# Designing a minibinder for a 3D domain: reading the interface one step at a time

The target is a 3D domain-containing protein, from a family named for three conserved aspartates. The chain used here may be only one domain of it.

Target sequence: MNNIYQEEPTQILTHRDYTVERMEKKQIKHVDAPQIYISSEQVEQPEGLEDTLDLDQYRTKEVIATGYTAGVESTGKSPDHPAYGITYSGVKVTRDLYSTIAADLTVFPLGTILYIPDYGFGVVADKGGAINGNKIDLYYPTVEQVYDQWGKKQVEVYVIEYGDGKLTEQVLTDLNNTEALQVFRSEYKAE

The binder is a 91-residue helical minibinder that docks against target loops. The site includes S78, the stretch D80 to A83, the stretch I86 to G90, and, further along the chain, L110 and K166. It mixes nonpolar surface (P82, A83, I86), an aromatic ring (Y88), charges (D80, K166) and exposed loop backbone.

Starting binder: MDAATRRLIERARRYRDAPDLGEARLLEMVEAIIEAHGESDDPGRLMDIFFEAADRVYFSKKAEGGGEFSPEDKREIAREIFEIILEELER

Predicted structure:
Amino acid sequence: MNNIYQEEPTQILTHRDYTVERMEKKQIKHVDAPQIYISSEQVEQPEGLEDTLDLDQYRTKEVIATGYTAGVESTGKSPDHPAYGITYSGVKVTRDLYSTIAADLTVFPLGTILYIPDYGFGVVADKGGAINGNKIDLYYPTVEQVYDQWGKKQVEVYVIEYGDGKLTEQVLTDLNNTEALQVFRSEYKAE
Amino acid sequence: MDAATRRLIERARRYRDAPDLGEARLLEMVEAIIEAHGESDDPGRLMDIFFEAADRVYFSKKAEGGGEFSPEDKREIAREIFEIILEELER
Repeated sequence: MNNIYQEEPTQILTHRDYTVERMEKKQIKHVDAPQIYISSEQVEQPEGLEDTLDLDQYRTKEVIATGYTAGVESTGKSPDHPAYGITYSGVKVTRDLYSTIAADLTVFPLGTILYIPDYGFGVVADKGGAINGNKIDLYYPTVEQVYDQWGKKQVEVYVIEYGDGKLTEQVLTDLNNTEALQVFRSEYKAE
Repeated sequence: MDAATRRLIERARRYRDAPDLGEARLLEMVEAIIEAHGESDDPGRLMDIFFEAADRVYFSKKAEGGGEFSPEDKREIAREIFEIILEELER
């Protein structure tokens, strides 16, 4: 059931298998939004994405977060480079409700979903030579957005789900089309 | 060599020889590499081959002229990338 946040149901006790299988095969968290109940009081004025998520149920990790773009200033690639905007997973860089991020794949495998305060959801899609250990690199479409919104800083991220080592465009699209989260999407989707 | 690699080689040859060779065929090659991920013991190496080939061809071509690439240039870049991919896969 839905009150599984901290006092997981003791019945089956296969708590992690039960939750992970449902979220991993479907859209994460939103499909079974019983963890996020919307009363008449909350439906009218949710303060923001973070306030509507039940993040207390997720483990956290301290990481150093930096920002990057797909451009030459970060990757050495300009738009006419044949791999421009293509992450290591094969998915194109995306800034949305669920954005592509880079990480150390031995710590956060491809497909890992993190919630990152002040940024939104990040899905590990890429790696970088300087991104090792508990370090992540947050995608932004422009250099200006990197400088305005994100400097190098230590942040506590929430591990929503560890990945299985791959990520597809369909999975990323399905995550970003999560119906319950659309009310927040304009705050994260670049353009 | 395993079956996944043989299929990748066949796809790379087909894409290299396609009349519409270009960026779209390269993206399809990336997708094919990802699909082979679950069948390969080292899927990371497969993607590394793509990125290394793309960088090598791109920067070599930029060193020759430095201007924007024509459609013909882009087609030739794609062809050279596939040839490197094939060379590495067939090793």

Every structure and every outcome below is a computer prediction, and none has been tested in the laboratory. Each step makes two mutations in the template, the best design so far, so a result belongs to the pair unless other steps help separate them.

## Helix 3 against Y88

Step 1. Problem: Binder positions 44 and 51 both sit on helix 3. What happens with G to E at position 44 and F to L at position 51?

Solution: The pair is expected to reduce affinity, so the template stays as it was. Binder G44 had a backbone hydrogen bond to target Y88, while E44 only rests against that residue. Binder F51 had covered A83, I86, T87 and Y88, but L51 reaches Y88 alone. Nearby F50 also comes away from A83. A likely reason is that leucine, smaller and not aromatic, covers less of this surface.

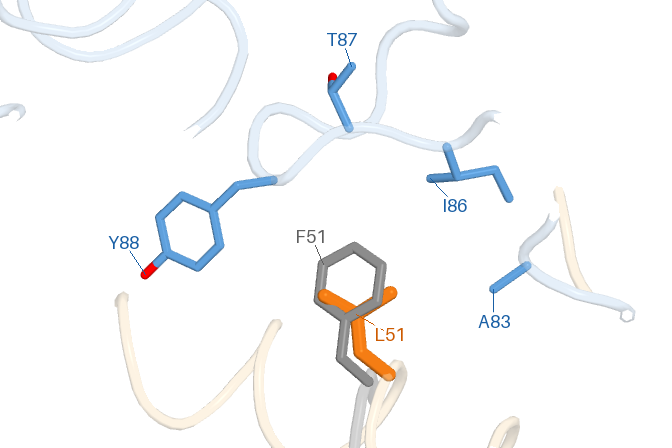
F to L at position 51 near target A83, I86, T87 and Y88, with the old side chain in gray, the new one in orange and the target in blue. Only one of the repeated predictions is pictured each time, with dashes for its possible hydrogen bonds; the discussion ignores those that don't recur across predictions.

## Helix 2 beside K92

Step 2. Problem: Helix 2 runs past the edge of the site. How does it respond to E to Q at position 23 and L to E at position 27?

Solution: These mutations are expected to enhance affinity, and they become part of the template. Binder E23 had no lasting contact, whereas Q23 hydrogen-bonds to the backbone of target P82. Binder L27 had packed against I86 and K92, and E27 forms a salt bridge with K92 instead. Opposite charges plausibly suit this edge better than a greasy side chain beside a lysine.

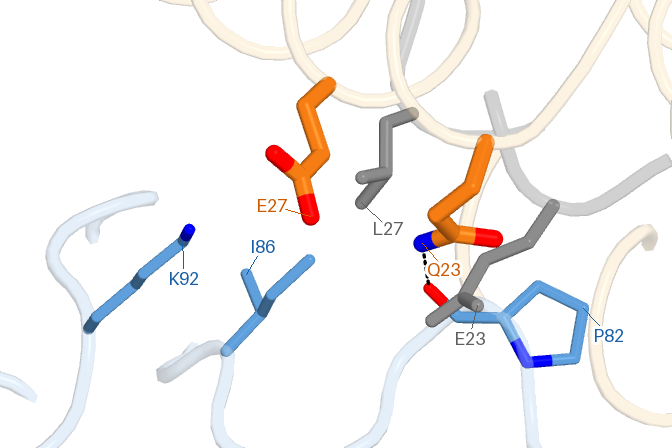
L to E at position 27 and E to Q at position 23, near target P82, I86 and K92.

## Position 50, facing A83 and I86

Step 3. Problem: Can helix 3 take a different ring at one position and lose one at another, with F to W at position 50 and F to L at position 59?

Solution: The pair is predicted to be tolerated, with affinity about unchanged, and the template is kept. Binder F50 packs against A83 and I86; W50 keeps A83 but gives up I86. Binder F59 made only slight contact with G76 and H81, and L59 has no stable contact. Tryptophan is still large and aromatic, which may be why so little changes.

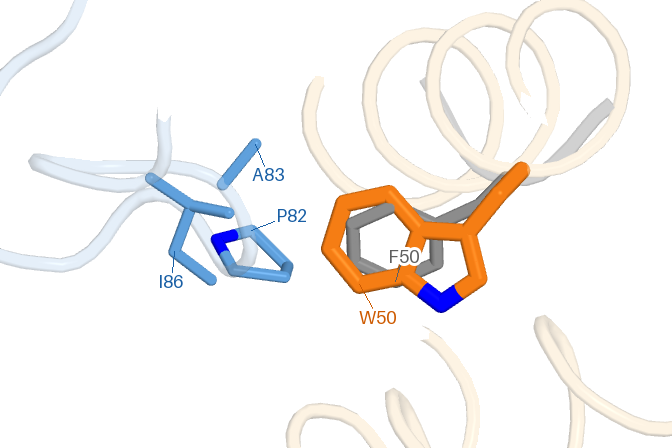
F to W at position 50, near target P82, A83 and I86.

Step 4. Problem: What if position 50 becomes small and polar, F to T, while A becomes S at position 3 on helix 1?

Solution: The modelled interaction gets much weaker, and the template does not change. T50 loses the packing on A83 and I86 and finds no stable replacement. Position 3 touches nothing before or after. Elsewhere, binder D55 gains a salt bridge with K77 and Y58 a hydrogen bond to the backbone of S78, but these do not rescue the design. Threonine is probably too small and too polar for this nonpolar patch.

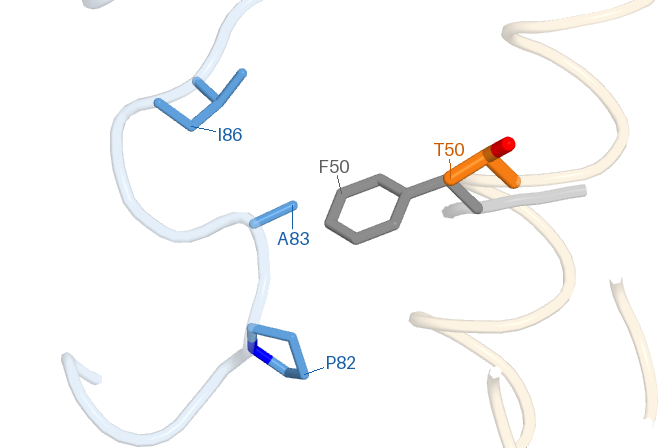
F to T at position 50, near target P82, A83 and I86.

## The rim from D80 to P82

Step 5. Problem: Position 44 returns, this time with G to D, alongside F to L at position 69 in the loop after helix 3. Does the pair help or hurt?

Solution: It is expected to help, and both mutations are carried forward. The listed contacts barely move: D44 keeps the backbone hydrogen bond to target Y88, and L69 still packs against D80 as F69 did. The contacts therefore do not explain the gain, and nothing here shows which mutation matters more.

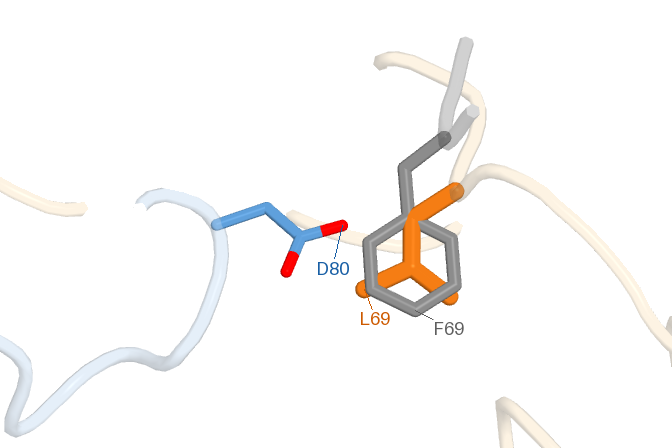
F to L at position 69, near target D80.

Step 6. Problem: F to H at position 59 on helix 3 and I to T at position 77 on helix 4 both make the rim more polar. What does that do?

Solution: The change is predicted to be advantageous, and the template takes it up. This is not for any contact of the new residues: F59 had packed on H81 and I77 on P82, yet H59 and T77 hold neither. Binder Q23 and E27 also let go of P82 and K92. In return, H37 hydrogen-bonds to the backbone of S89, D44 packs on Y88 and M47 on G90. Perhaps the rim can afford polar side chains when contacts around Y88 to G90 improve.

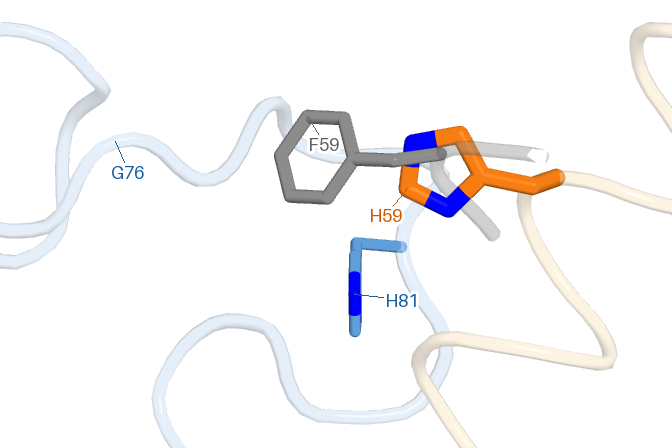
F to H at position 59, near target G76 and H81.

## Helix 3 across A83 to Y88

Step 7. Problem: Can slimmer or more flexible nonpolar side chains do the same job, with I to V at position 34 on helix 2 and F to M at position 51 on helix 3?

Solution: The pair is expected to reduce affinity, and the template stands. Binder F51 spans A83, I86, T87 and Y88, but M51 packs on I86 only. V34 makes just glancing contact with S89, G90 and L167. Q23 and E27 regain P82 and K92, while H37, D44 and M47 lose the contacts gained in step 6. Methionine has no aromatic ring, which may be why it covers less.

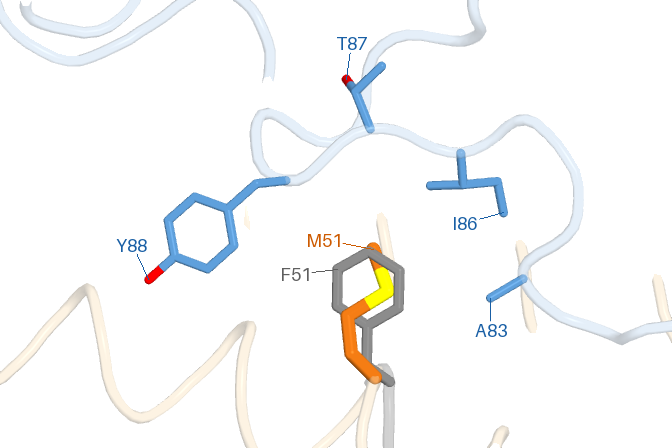
F to M at position 51, near target A83, I86, T87 and Y88.

Step 8. Problem: What if F to M at position 51 comes with H to R at position 37, on helix 2?

Solution: The modelled interaction gets weaker, and the template is unchanged. R37 looks good in isolation, with hydrogen bonds to the backbone of Y88 and S89 and packing on S89. M51 again keeps only I86, though, while D44 loses both its contacts with Y88 and A54 comes off P82. The extra polar contacts seemingly do not repay that lost coverage.

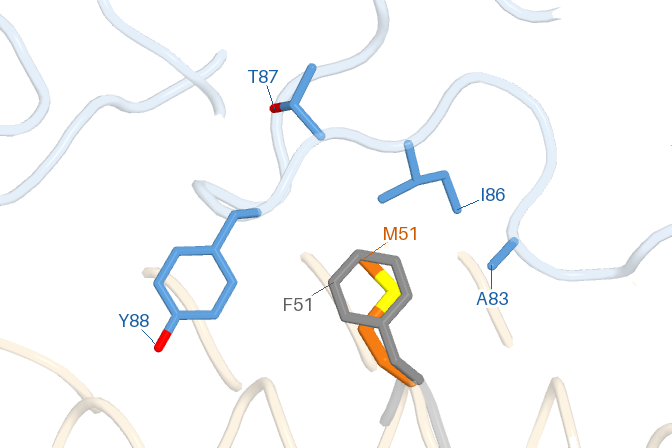
F to M at position 51, here paired with H to R at position 37, near target A83, I86, T87 and Y88.

Step 9. Problem: How does F to M at position 51 fare alongside A to P at position 3, in helix 1 and away from the target?

Solution: This pair is predicted to be highly damaging, so the template holds. M51 once more retains only I86, F50 loses that same residue, and H37 and M47 drop S89 and G90. Position 3 has no target contact in either version. The fall is larger than in steps 7 and 8, so the proline may add harm of its own, perhaps by straining the helix, but no step isolates it.

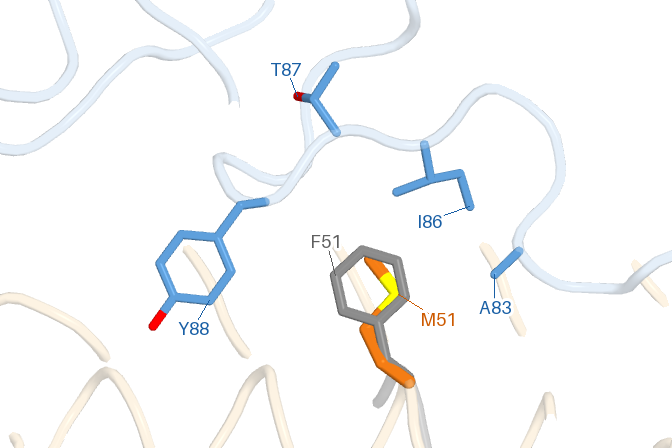
F to M at position 51, here paired with A to P at position 3, near target A83, I86, T87 and Y88.

Step 10. Problem: What follows from D to F at position 44 and F to K at position 50, which swap the character of two helix 3 residues?

Solution: Affinity is expected to drop sharply, and the template remains. The model finds no trustworthy placement for this variant, so its new contacts cannot be read. What is at stake is clear: D44 met Y88 through a backbone hydrogen bond and packing, and F50 packed on A83 and I86. A charged lysine is likely a poor match for that nonpolar patch.

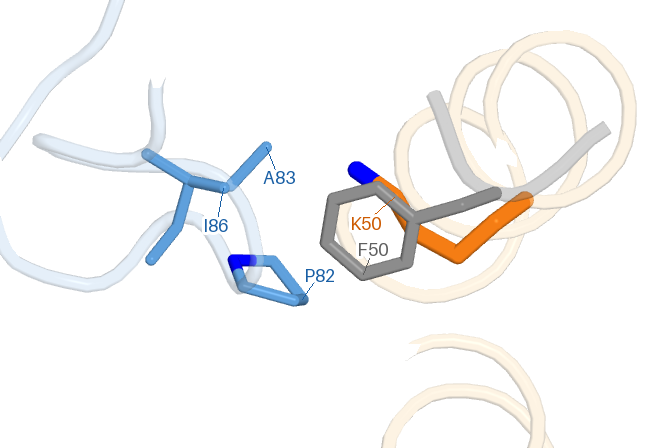
F to K at position 50, with the variant laid onto the template's pose, near target P82, A83 and I86.

## Polar contacts from D80 to G90

Step 11. Problem: Are the polar residues at two separate points replaceable, with H to L at position 37 on helix 2 and K to Y at position 62 on helix 3?

Solution: The pair is predicted to be severely damaging, and the template is retained. Binder H37 loses its hydrogen bond to the backbone of S89, with L37 only grazing S89, G90 and K166. K62 loses its salt bridge with target D80, and Y62 finds nothing stable. Neither new side chain carries a charge to answer D80, which may be part of the cost.

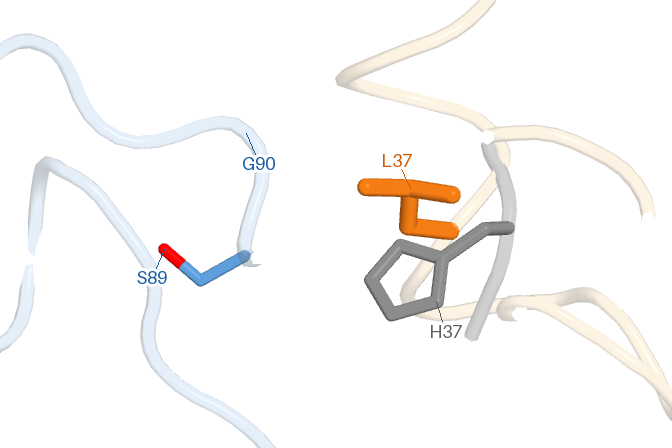
H to L at position 37, with the old binder laid onto the new pose, near target S89 and G90.

Step 12. Problem: What do D to M at position 48 and A to E at position 54 do to the middle of helix 3?

Solution: They are expected to hurt badly, and the template is not replaced. No dependable pose emerges, so only the old contacts can guide us. D48 hydrogen-bonded to and packed on Y88, and A54 packed on P82. Glutamate is bulkier than alanine and charged, so it probably suits the surface at P82 poorly.

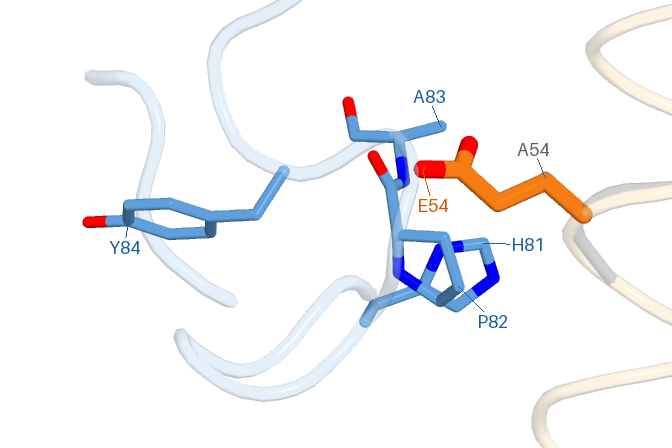
A to E at position 54, with the variant laid onto the template's pose, near target H81, P82, A83 and Y84.

Step 13. Problem: What if position 48 takes the opposite charge, D to R, with G to D at position 67 in the loop?

Solution: The modelled interaction becomes far weaker, and the template carries on. R48 has no stable contact where D48 held Y88, and the whole binder shifts. H37 loses S89, M47 loses G90, and D44 trades its backbone hydrogen bond to Y88 for a side-chain one. Position 67 touches nothing in either version, so suspicion falls on the charge reversal at 48, though the pair was not separated.

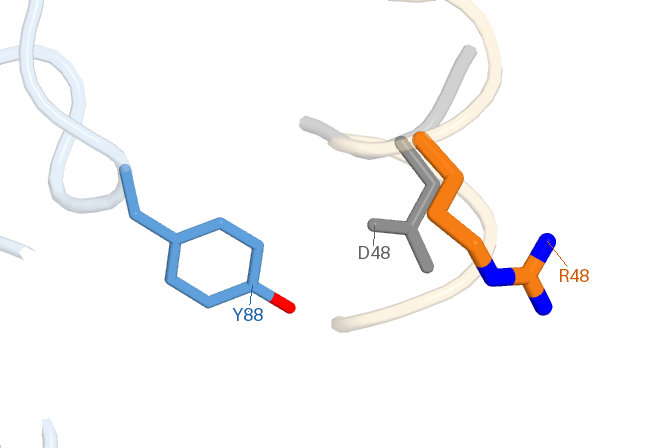
D to R at position 48, near target Y88.

Step 14. Problem: Can H become S at position 37 while D becomes L at position 55, on helix 3?

Solution: A large loss of affinity is predicted, and the template stays. Again the variant has no reliable pose. The template's H37 hydrogen-bonds to the backbone of S89, and its D55 hydrogen-bonds to target H81. Leucine's side chain cannot form hydrogen bonds, so that second link would be lost.

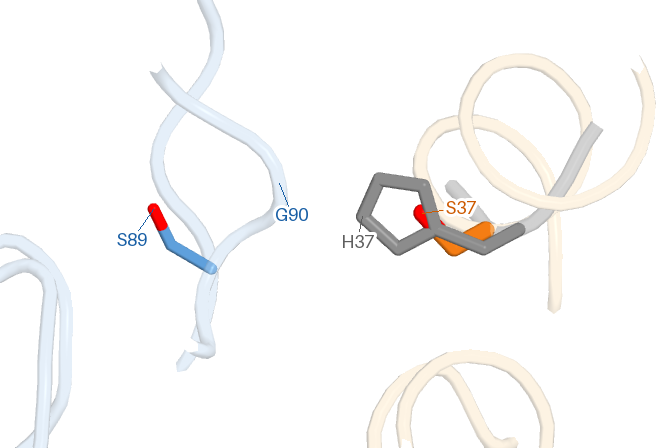
H to S at position 37, near target S89 and G90.

Step 15. Problem: Position 50 now keeps its ring but gains a hydroxyl, F to Y, while position 37 goes from H to R. Is that close enough?

Solution: Evidently not in the model, where affinity is expected to fall steeply; the template is kept. Y50 packs on A83 and adds a hydrogen bond to the backbone of P82, but leaves I86. R37 bonds to the backbone of Y88 and S89, as in step 8. D48 stops packing on Y88. Since W50 also left I86 at little cost, these contacts do not fully explain so large a drop.

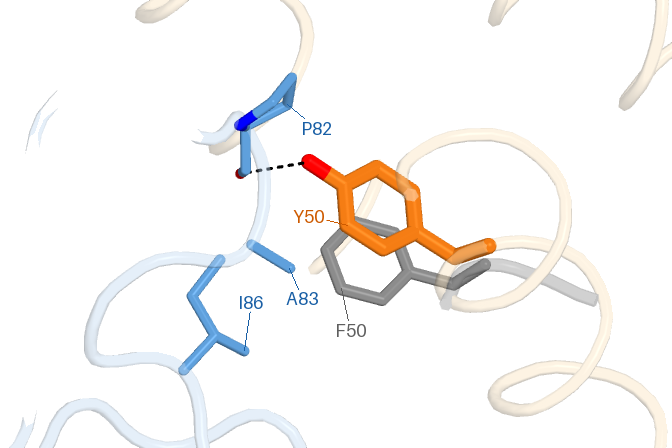
F to Y at position 50, near target P82, A83 and I86.

Step 16. Problem: What if H to R at position 37 is joined by D to G at position 44, restoring the original glycine?

Solution: The pair is expected to reduce affinity, and the template is unchanged. The pose shifts, and R37 only skims Y88, S89, L110 and K166, without the hydrogen bonds seen in steps 8 and 15. G44 hardly meets Y88, D48 loses that residue entirely, and M47 leaves G90. Glycine has no side chain to lay against Y88, which may contribute.

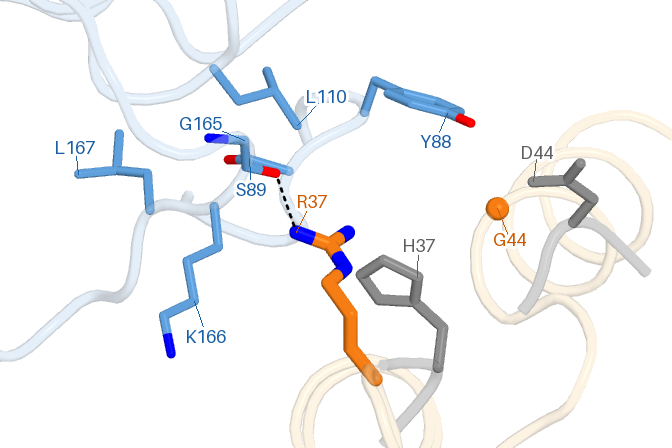
H to R at position 37 and D to G at position 44, with the old binder laid onto the new pose, near target Y88, S89, L110, G165, K166 and L167.

## The design that comes out ahead

The best design is the template from step 6. It differs from the start by E23Q, L27E, G44D, F59H, F69L and I77T, and is predicted to bind far better than the start.

Final binder: MDAATRRLIERARRYRDAPDLGQARLEEMVEAIIEAHGESDDPDRLMDIFFEAADRVYHSKKAEGGGELSPEDKRETAREIFEIILEELER

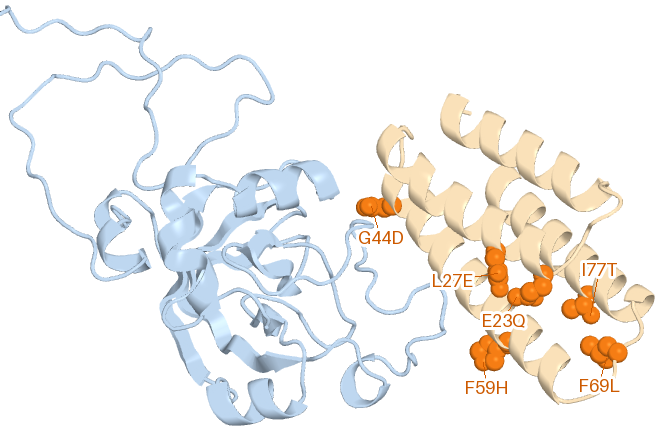
The whole final complex, with the target in pale blue, the binder in pale orange and the side chains that differ from the start as orange spheres.

## What this target wants from a binder

The predictions favor a nonpolar, aromatic center on helix 3. At position 51, phenylalanine spans A83 to Y88, and every step with leucine or methionine there scores as weaker. At position 50, a large ring facing A83 and I86 seems best: tryptophan is tolerated, while the steps with threonine, lysine or tyrosine all fall far. A54 sits on P82, where small and uncharged looks safest.

Around that center, the predictions favor specific polar residues. Aspartate at 48 meets Y88, and both steps that replace it do badly. Aspartate at 44 also meets Y88 and belongs to the best design. Histidine at 37 reaches the backbone of S89; arginine can too, but no step containing it improves the design. D55 with H81 and K62 with D80 look worth keeping, though each was tested only alongside a change at 37.

The rim is more forgiving. Polar residues at 59 and 77 arrive with a predicted gain despite losing contacts. Q23 and E27 also came with a gain, yet their contacts with P82 and K92 are absent from the final model, so their role is less certain.

What to avoid, then, is shrinking or charging the aromatic center, reversing the charge at 48, and counting a new hydrogen bond as progress when the packing around it is lost. Because mutations came in pairs, these are leanings to test, not rules.